# Side-chain substitutions in a nanobody designed against RuvC

Target sequence: MNKSKIFLGIDPGFGRTGFGVIKLEKGQLCILDYGCITTKSKTDLSKRLVEIYSDLVSIIKKHKPDAVCIEKLFFSKNVKTAIDVGHARGVVLLVSEMNHVPIIEITPTALKTAIVGYGRADKKQMQEMIKRMFKLKKIPKPDDAADALALATYAALVKTGR

Starting nanobody sequence: QVKLQQSGGGLVQPGGSLRLSCAASESFLGSFRAGWYRQAPGNQRELVATIFLHIVTLYADSVKGRFTISRDNAKNTVYLQMNNLEPGDTAVYYCNLGRAVNEDDAYSYWGQGTQVTVSS

Structure prediction before any mutation:
């Protein structure tokens, strides 16, 4: 049986972190899992980070991805939002490194160029491409999970399209 | 640095056929996407057909069943066979290659464009 490869995409957010897991086997793409990691809004920062950590470890142990893809850190006009995303992103990097999962970082513009064909693509165009690539009847929800599936797809393209 | 040379367009009557070709200056085995887009005046450029990872094909709903994308790896050429053409297919058609650089960046390379006109 030919070797398959599994890719994890993560759309980091503090209250809600999107994830998507896909498999590439014999040139076919399929979704294995997707959803969101959520944290309780009224708990301490450190406890919320443990929630993200625990869920991410479970996802990685279950699927054993060959690579994880996240967006590069992006300048934000909202300092609080940037710091909050940074916390979630730090956990993703830590867990990935601890589990020896190679990390791919990509800008939003490059992601859109890879998936849709040009960097000024909008969210609907990205979602439609994902729907078509995986031959889905409807666009995956929620949007954070769909974004994460796009990141997982990018990992597949760059790890196997060389 | 990849250069794409298109050919095969022109004027055709409704119901007719055309075959578009797009030859790459380098091996496109290093490309994760090869495809065709089109743009009519006043409209956004839209996907027509594409091959991801050398085998995953997808088509716009408006051309499904009428158009077929294919490739010839030895000639570094991607083709679009267009059958049963309709006036709504009138557009400039562009071929596109997607390539990655160092895993953290991706580029699109575009052909020069080929006019397809469907009219009686």
């Amino acid at each position: 049986m030919n070797k398959s490869k599994i890719f994890l995409g993560i759309d980091p957010g503090f209250g809600r972190t999107g994830f998507g897991v896909i498999k590439l086997e014999k040139g076919q793409l399929c979704i294995l899992d997707y959803g969101c990691i959520t944290t309780k809004s009224k708990t301490d920062l450190s406890k919320r980070l443990v929630e993200i950590y625990s869920d991410l470890v479970s996802i990685i142990k279950k699927h054993k991805p060959d690579a994880v893809c996240i967006e590069k850190l992006f300048f934000s006009k909202n300092v609080k939002t940037a710091i909050d995303v940074g916390h979630a992103r730090g956990v993703v990097l830590l867990v990935s490194e601890m589990n020896h999962v190679p990390i791919i970082e990509i800008t939003p513009t490059a992601l859109k160029t890879a998936i849709v064909g040009y960097g000024r693509a909008d969210k609907k165009q990205m979602q439609e491409m994902i729907k078509r690539m995986f031959k889905l009847k409807k666009i995956p929800k929620p949007d954070d999970a769909a974004d994460a599936l796009a990141l997982a797809t990018y990992a597949a393209l760059v790890k196997t399209g060389r | 640095q990849v250069k794409l040379q298109q050919s095969g367009g022109g004027l055709v009557q409704p119901g007719g056929s055309l075959r578009l070709s797009c030859a790459a200056s380098e091996s496109f085995l290093g490309s994760f996407r090869a495809g065709w887009y089109r743009q009519a005046p006043g409209n956004q450029r839209e996907l027509v057909a594409t091959i991801f990872l050398h085998i995953v094909t997808l088509y716009a709903d408006s051309v499904k069943g009428r158009f077929t994308i294919s490739r010839d790896n030895a000639k570094n050429t991607v083709y679009l066979q267009m059958n049963n053409l309709e006036p709504g297919d009138t557009a400039v058609y562009y071929c596109n290659l997607g390539r990655a650089v160092n895993e953290d960046d991706a580029y699109s390379y575009w052909g020069q464009g080929t006019q397809v006109t469907v009219s009686s």

The target was RuvC, a bacterial nuclease that resolves Holliday junctions. The site centred on helical residues, including Thr113 to Val116, Met129, Met133 and Tyr154 to Lys159, bordered by strands and loops. The nanobody met it with all three complementarity-determining regions (CDRs) and part of its framework. Residues are numbered sequentially along each chain, without an antibody numbering scheme.

All structures and binding outcomes were computed, and none was measured. Each step made substitutions in the incumbent, the best nanobody so far, and was compared with it.

## Step 1: N102R and Y107K

The CDR3 pair N102R and Y107K was a winner for predicted binding and entered the incumbent. Asn102 had made no steady contact, whereas Arg102 grazed target Tyr154. Lys107, like the tyrosine before it, only brushed target Thr113. Elsewhere, nanobody Val56, Glu103 and Asp104 gained packing against target Leu29, Ile104 and Lys72, respectively. The benefit may therefore have been indirect, and neither substitution could be credited alone.

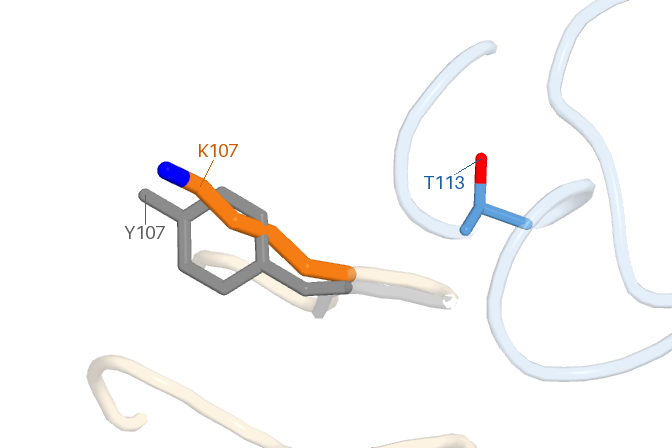
Y107K near target Thr113, with the old side chain in gray, the new one in orange and target residues in blue. Dashes in these pictures mark polar contacts in a single prediction; some don't hold up in repeat predictions, and the text doesn't count them.

## Step 2: F32M and L53K

Introducing F32M and L53K lowered predicted binding sharply. In CDR1, Phe32 had rested on target Ala114 and Leu157; methionine kept these and added Tyr154 and Val158. In CDR2, Leu53 had lain against target Leu24 and Leu157; lysine instead hydrogen-bonded to the backbone of Leu157 and Thr160. The nanobody shifted, and its Arg33 exchanged backbone partners on the target. The new contacts apparently did not repay the lost leucine packing or aromatic ring.

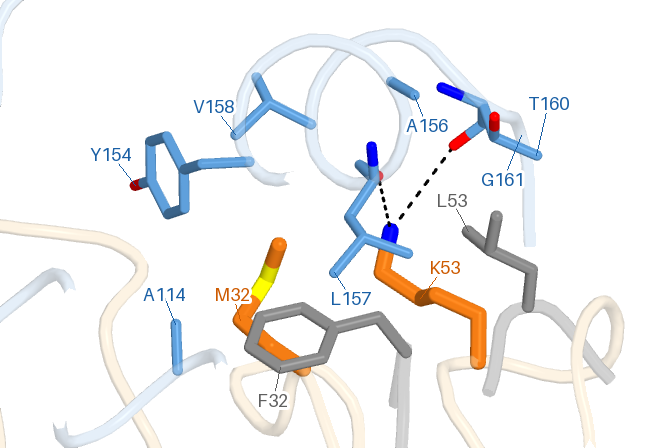
L53K and F32M among target residues including Ala114, Tyr154, Leu157 and Thr160.

## Step 3: R33H and I55S

Once R33H and I55S were in the sequence, predicted affinity was much lower. Arg33 in CDR1 had hydrogen-bonded to the backbone of target Thr113 and Ala114, while the shorter histidine bonded at Ile115 and Val116. In CDR2, serine barely reached target Gly27, which Ile55 had covered. The nanobody moved, and its Glu103 lost target Ile104, Tyr154 and Lys159. Arginine's reach may have helped fix the orientation, although serine could also have been responsible.

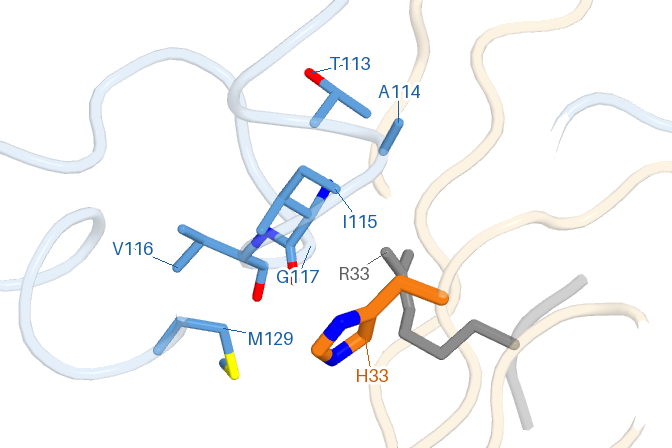
R33H beside target Thr113 through Gly117 and Met129.

## Step 4: I55A and E103A

I55A with E103A was a heavy loser for predicted binding. Ala55 had no steady hold on target Gly27. Glu103 in CDR3 had provided packing against target Ile104, a backbone hydrogen bond to Tyr154 and a salt bridge with Lys159; alanine merely grazed Ile106. Two loops lost contacts at once, so the cost could not be apportioned.

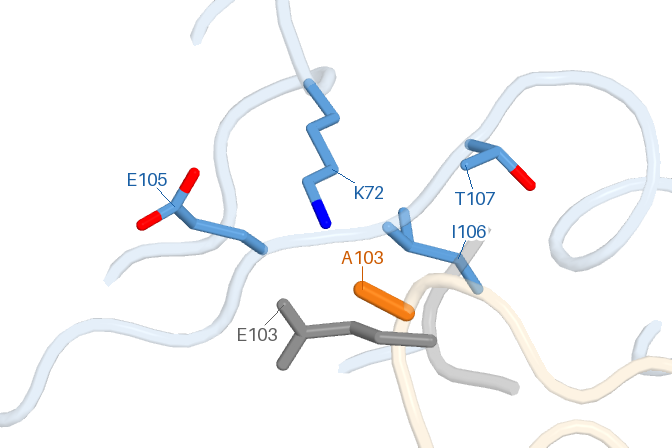
E103A near target Lys72 and Glu105 through Thr107, with the old nanobody laid onto the new pose.

## Step 5: Y59W and N96E

Introducing Y59W and N96E greatly reduced predicted binding. Tyr59 in CDR2 had skimmed target Arg132, to which Trp59 made a backbone hydrogen bond. Position 96 in CDR3 stayed at the fringe of target Gly117. Nanobody Val56 lost its packing against target Leu29, but these small changes did not explain so large a decline.

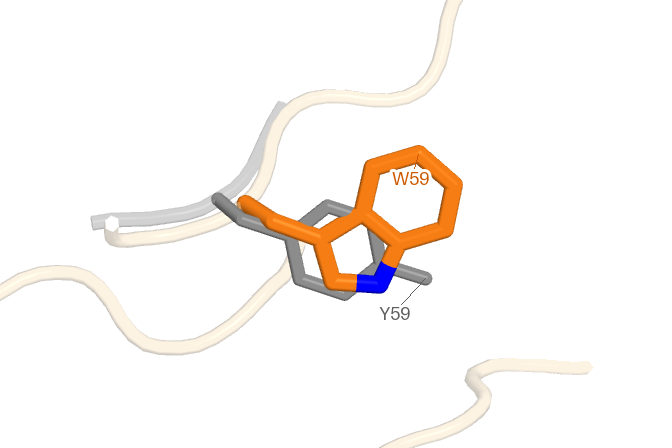
Y59W, with no target residue close enough to be drawn.

## Step 6: F32P

With F32P in the sequence, predicted affinity was far lower. Proline kept target Leu157 and reached Gly161, but gave up Ala114. Nanobody Leu47 and Val56 also lost their packing against target Met129 and Leu29. Proline is compact and restricts the backbone, so it probably could not replace a phenyl ring spanning two helical segments.

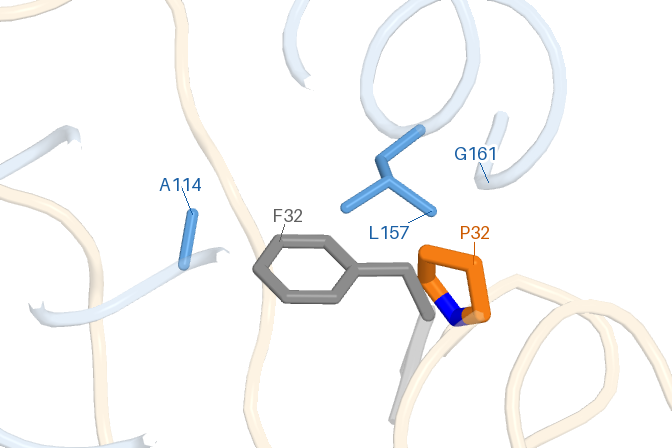
F32P beside target Ala114, Leu157 and Gly161.

## Step 7: F52G

F52G was a severe loser for predicted binding. Phe52 in CDR2 had nestled against target Met133 and Leu157, and with glycine no reliable binding arrangement emerged. Removing the side chain presumably left this hydrophobic patch unfilled and may also have loosened the loop.

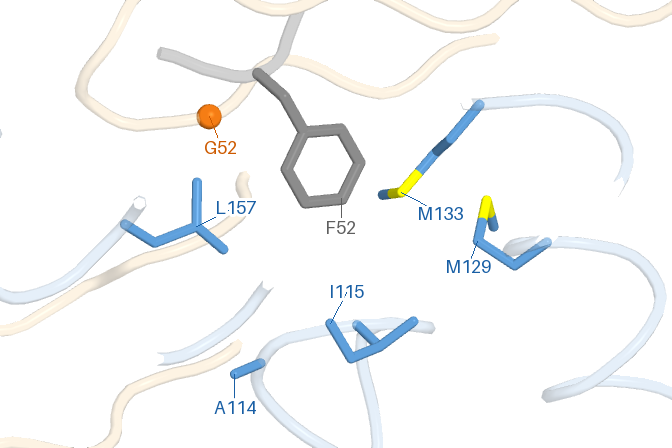
F52G with target Ala114, Ile115, Met129, Met133 and Leu157.

## Step 8: V56I

Introducing V56I raised predicted binding, and the variant became the incumbent. Val56 in CDR2 had contacted target Leu29; isoleucine kept that contact and extended to Gly27. Nanobody Phe32 also gained target Gly161. One extra carbon, with the branching of valine preserved, appeared to fill out the edge of the interface.

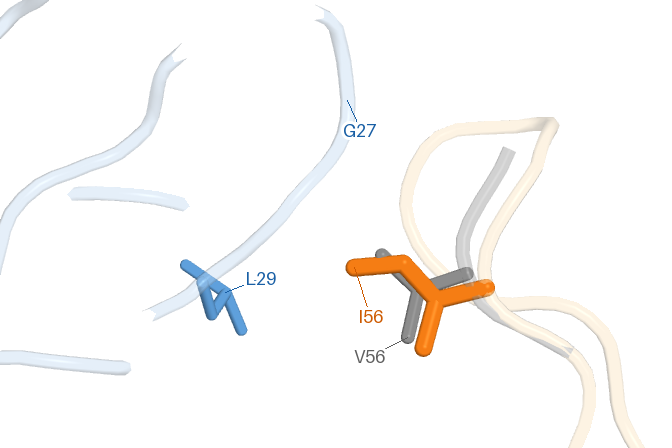
V56I beside target Gly27 and Leu29.

## Step 9: F32Y and L58V

Once F32Y and L58V were present, predicted affinity was essentially unchanged, and the incumbent stayed. Tyr32 retained target Ala114 and Leu157 but not Gly161. In CDR2, Val58 kept leucine's contacts with target Arg132 and Met133 and added Met129, while nanobody Asp104 lost its packing against target Lys72. Both substitutions conserved the general chemistry, which probably explained the tolerance.

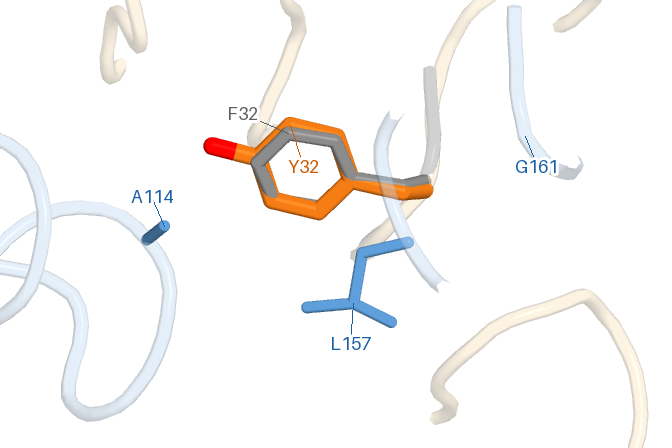
F32Y beside target Ala114, Leu157 and Gly161.

## Step 10: L53T and A100Y

L53T with A100Y lost badly on predicted binding. Thr53 kept target Leu157 but traded Leu24 for Thr160 and Gly161. In CDR3, Ala100 had fitted against target Val158, whereas tyrosine only brushed Val158 and Tyr154. Nanobody Phe32 lost target Leu157 and Gly161, and nanobody Ile56 lost target Gly27. Either a smaller residue at 53 or a bulky one at 100 could have unsettled this packing.

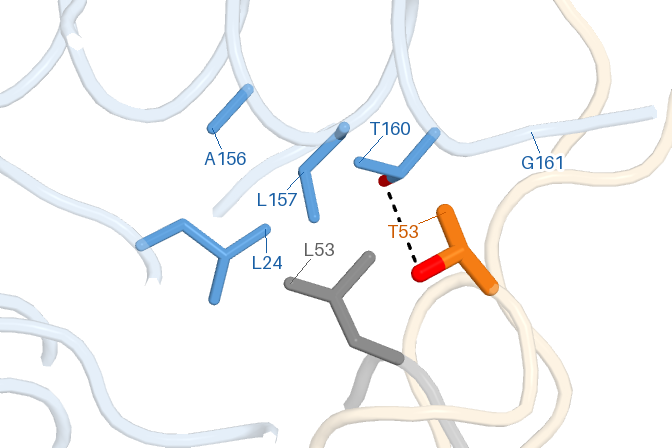
L53T among target residues including Leu24, Leu157, Thr160 and Gly161.

## Step 11: F32Y and A100V

Introducing F32Y and A100V left predicted binding about level, and neither was kept. Tyr32 preserved phenylalanine's packing and added a hydrogen bond to the backbone of target Ala114. Val100 met target Leu157 and Arg162 in place of Val158. Nanobody Leu53 exchanged target Leu24 for Leu29, and nanobody Glu103 lost its salt bridge with target Lys159. Gains and losses seemed to balance.

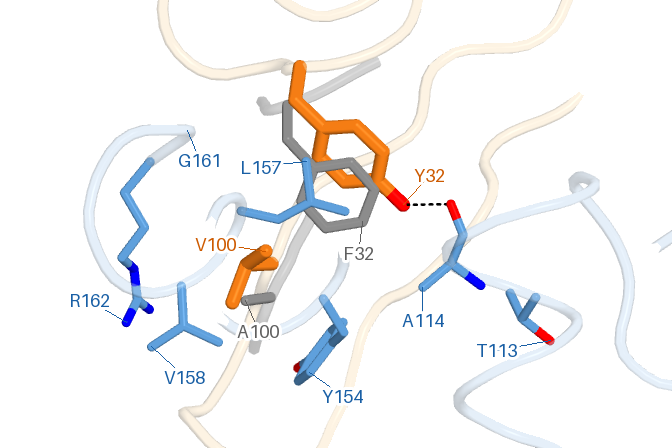
F32Y and A100V among target residues including Ala114, Leu157, Val158 and Arg162.

## Step 12: F32H

With F32H in place, predicted affinity was much lower. Histidine still lay against target Ala114 and Leu157, exchanged Gly161 for Arg162, and hydrogen-bonded to the backbone of Ala114 and Arg162. The contacts alone did not account for the loss. Since tyrosine had been tolerated, the likely problem was a smaller, more polar ring, whose hydrogen bonds did not repay its removal from water.

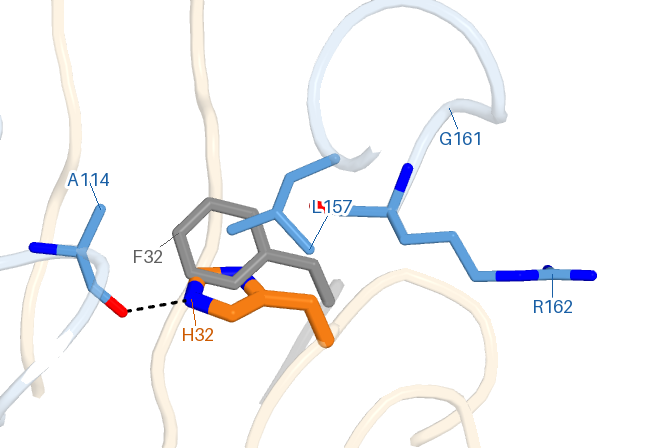
F32H beside target Ala114, Leu157, Gly161 and Arg162.

## Step 13: L58V and A106V

L58V with A106V was a winner for predicted binding, and both joined the incumbent. Val58 again added target Met129 to Arg132 and Met133. In CDR3, Ala106 had reached only target Ala114, whereas valine also engaged Ala110, Thr113 and Tyr154, apparently filling spare room between helices. Nanobody Glu103 gained packing against target Lys159, while nanobody Asp104 drew back from target Lys72. The neutral result with L58V in step 9 pointed toward Val106, although neither was tested alone.

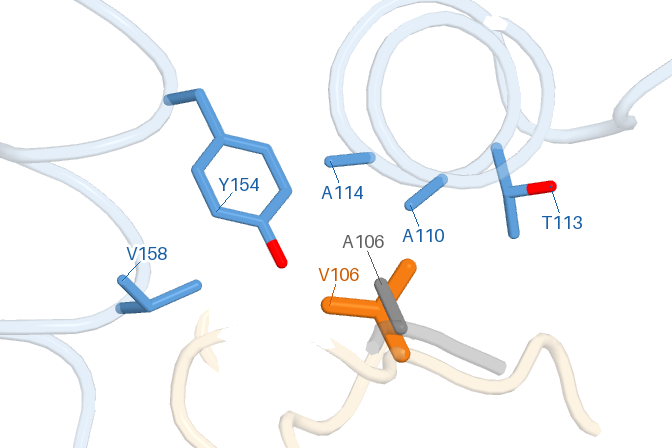
A106V among target Ala110, Thr113, Ala114, Tyr154 and Val158.

## Step 14: L53T

Introducing L53T alone lowered predicted binding. Threonine lost target Leu24 and scarcely reached Leu157. Nanobody Ala100, Glu103 and Val106 also lost packing against target Val158, Lys159 and Ala110, respectively. Together with the lysine of step 2, this suggested that position 53 needed a sizeable nonpolar side chain to bridge the target's leucines.

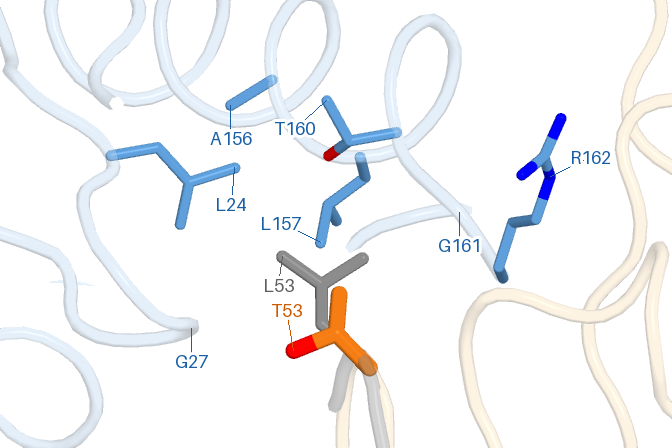
L53T among target residues including Leu24, Gly27 and Leu157.

## Step 15: G30Q and F52M

Once G30Q and F52M were in the sequence, predicted affinity was about the same, and the incumbent stood. Gly30 in CDR1 had shared a backbone hydrogen bond with target Arg162, and glutamine also bonded to that residue. Met52 reproduced phenylalanine's packing against target Met129, Met133 and Leu157, suggesting that hydrophobic bulk mattered more than aromaticity here. New hydrogen bonds to target Gly161 were perhaps offset as nanobody Leu47 left target Met129 and nanobody Asp61 approached the like-charged target Glu128.

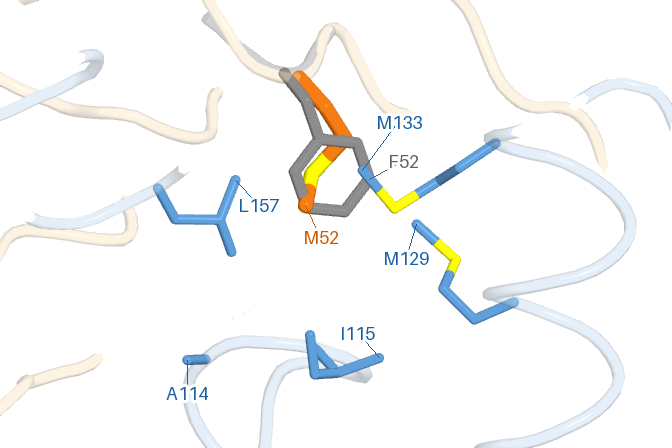
F52M with target Ala114, Ile115, Met129, Met133 and Leu157.

## Step 16: E103V and D104H

The CDR3 pair E103V and D104H was neutral for predicted binding and was not retained. Val103 gave up target Lys159, salt bridge included, but kept Ile104 and the backbone hydrogen bond to Tyr154, and gained Val158. His104, like aspartate, made only glancing contacts. Unlike alanine in step 4, valine preserved packing and the backbone bond, which may have mattered more than charge.

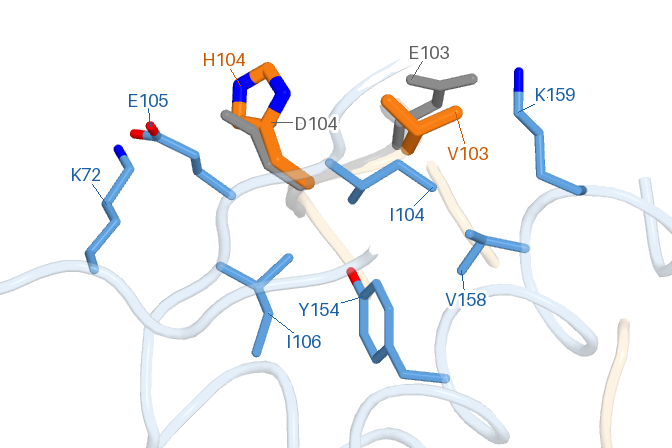
E103V and D104H among target residues including Lys72, Ile104, Tyr154, Val158 and Lys159.

## Step 17: F52I and S108A

Introducing F52I and S108A left predicted binding intact, without displacing the incumbent. Ile52 kept only target Met133. In CDR3, Ala108 lacked the hydroxyl that had bonded to the backbone of target Gly117. Nanobody Trp110 gained packing against target Tyr118, perhaps in compensation. Position 52 had again accepted a substantial hydrophobic residue, in contrast to glycine.

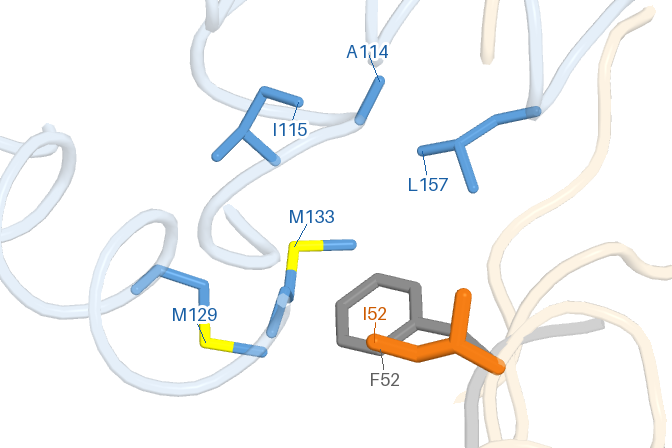
F52I with target Ala114, Ile115, Met129, Met133 and Leu157.

## Step 18: L29M and G30S

With L29M and G30S in CDR1, predicted affinity was effectively unchanged, and the incumbent remained. Nanobody Leu29 had only brushed target Arg162, and methionine was similarly peripheral. Ser30 lost glycine's backbone hydrogen bond to that arginine. Because Arg162 ended the target chain, contacts there were probably mobile and contributed little.

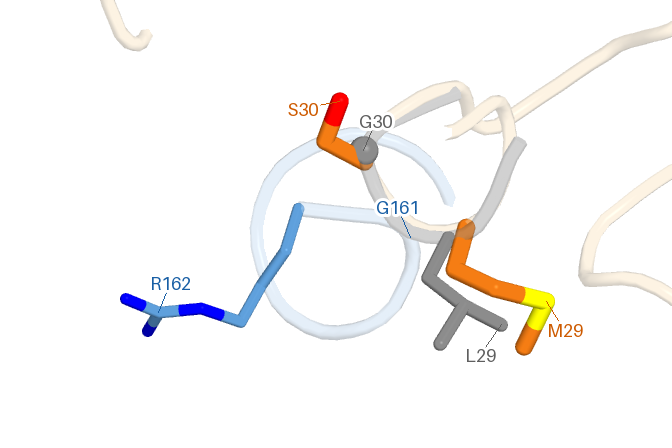
L29M and G30S near target Gly161 and Arg162.

## The resulting design

Final nanobody sequence: QVKLQQSGGGLVQPGGSLRLSCAASESFLGSFRAGWYRQAPGNQRELVATIFLHIITVYADSVKGRFTISRDNAKNTVYLQMNNLEPGDTAVYYCNLGRAVREDDVKSYWGQGTQVTVSS

The best design came from step 13 and carried V56I, L58V, N102R, A106V and Y107K. Its predicted binding was far better than that of the starting nanobody, and its interface was modelled with confidence.

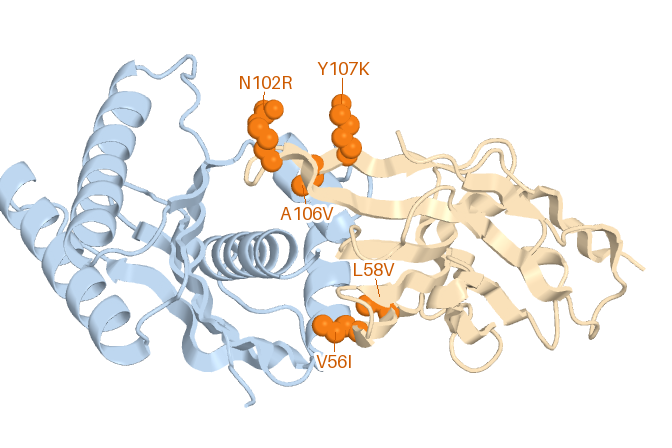
The final complex, with the target in pale blue, the nanobody in pale orange and side chains that differ from the start as orange spheres.

## What the target wanted from a binder

The predictions favored hydrophobic coverage of target Ala114, Met129, Met133 and Leu157. Nanobody position 32 suited a large aromatic ring, phenylalanine or tyrosine. Position 52 needed nonpolar bulk, with methionine and isoleucine tolerated in paired substitutions, and position 53 did best as leucine. Modest enlargement accompanied gains at the margins: Ile56 against target Gly27 and Leu29, and Val106, introduced with Val58, against target Ala110, Thr113, Ala114 and Tyr154.

The models also supported keeping nanobody Arg33, which bonded to the target backbone, along with Ile55 and a small residue at 100, although these were only changed in pairs. Position 103 appeared to need packing and its backbone bond to target Tyr154 more than a salt bridge. Nanobody positions 29, 30, 104 and 108 were permissive.

The changes to avoid were proline or histidine at 32, glycine at 52 and polar residues at 53. Where hydrophobic packing was weakened, extra hydrogen bonds did not rescue predicted binding.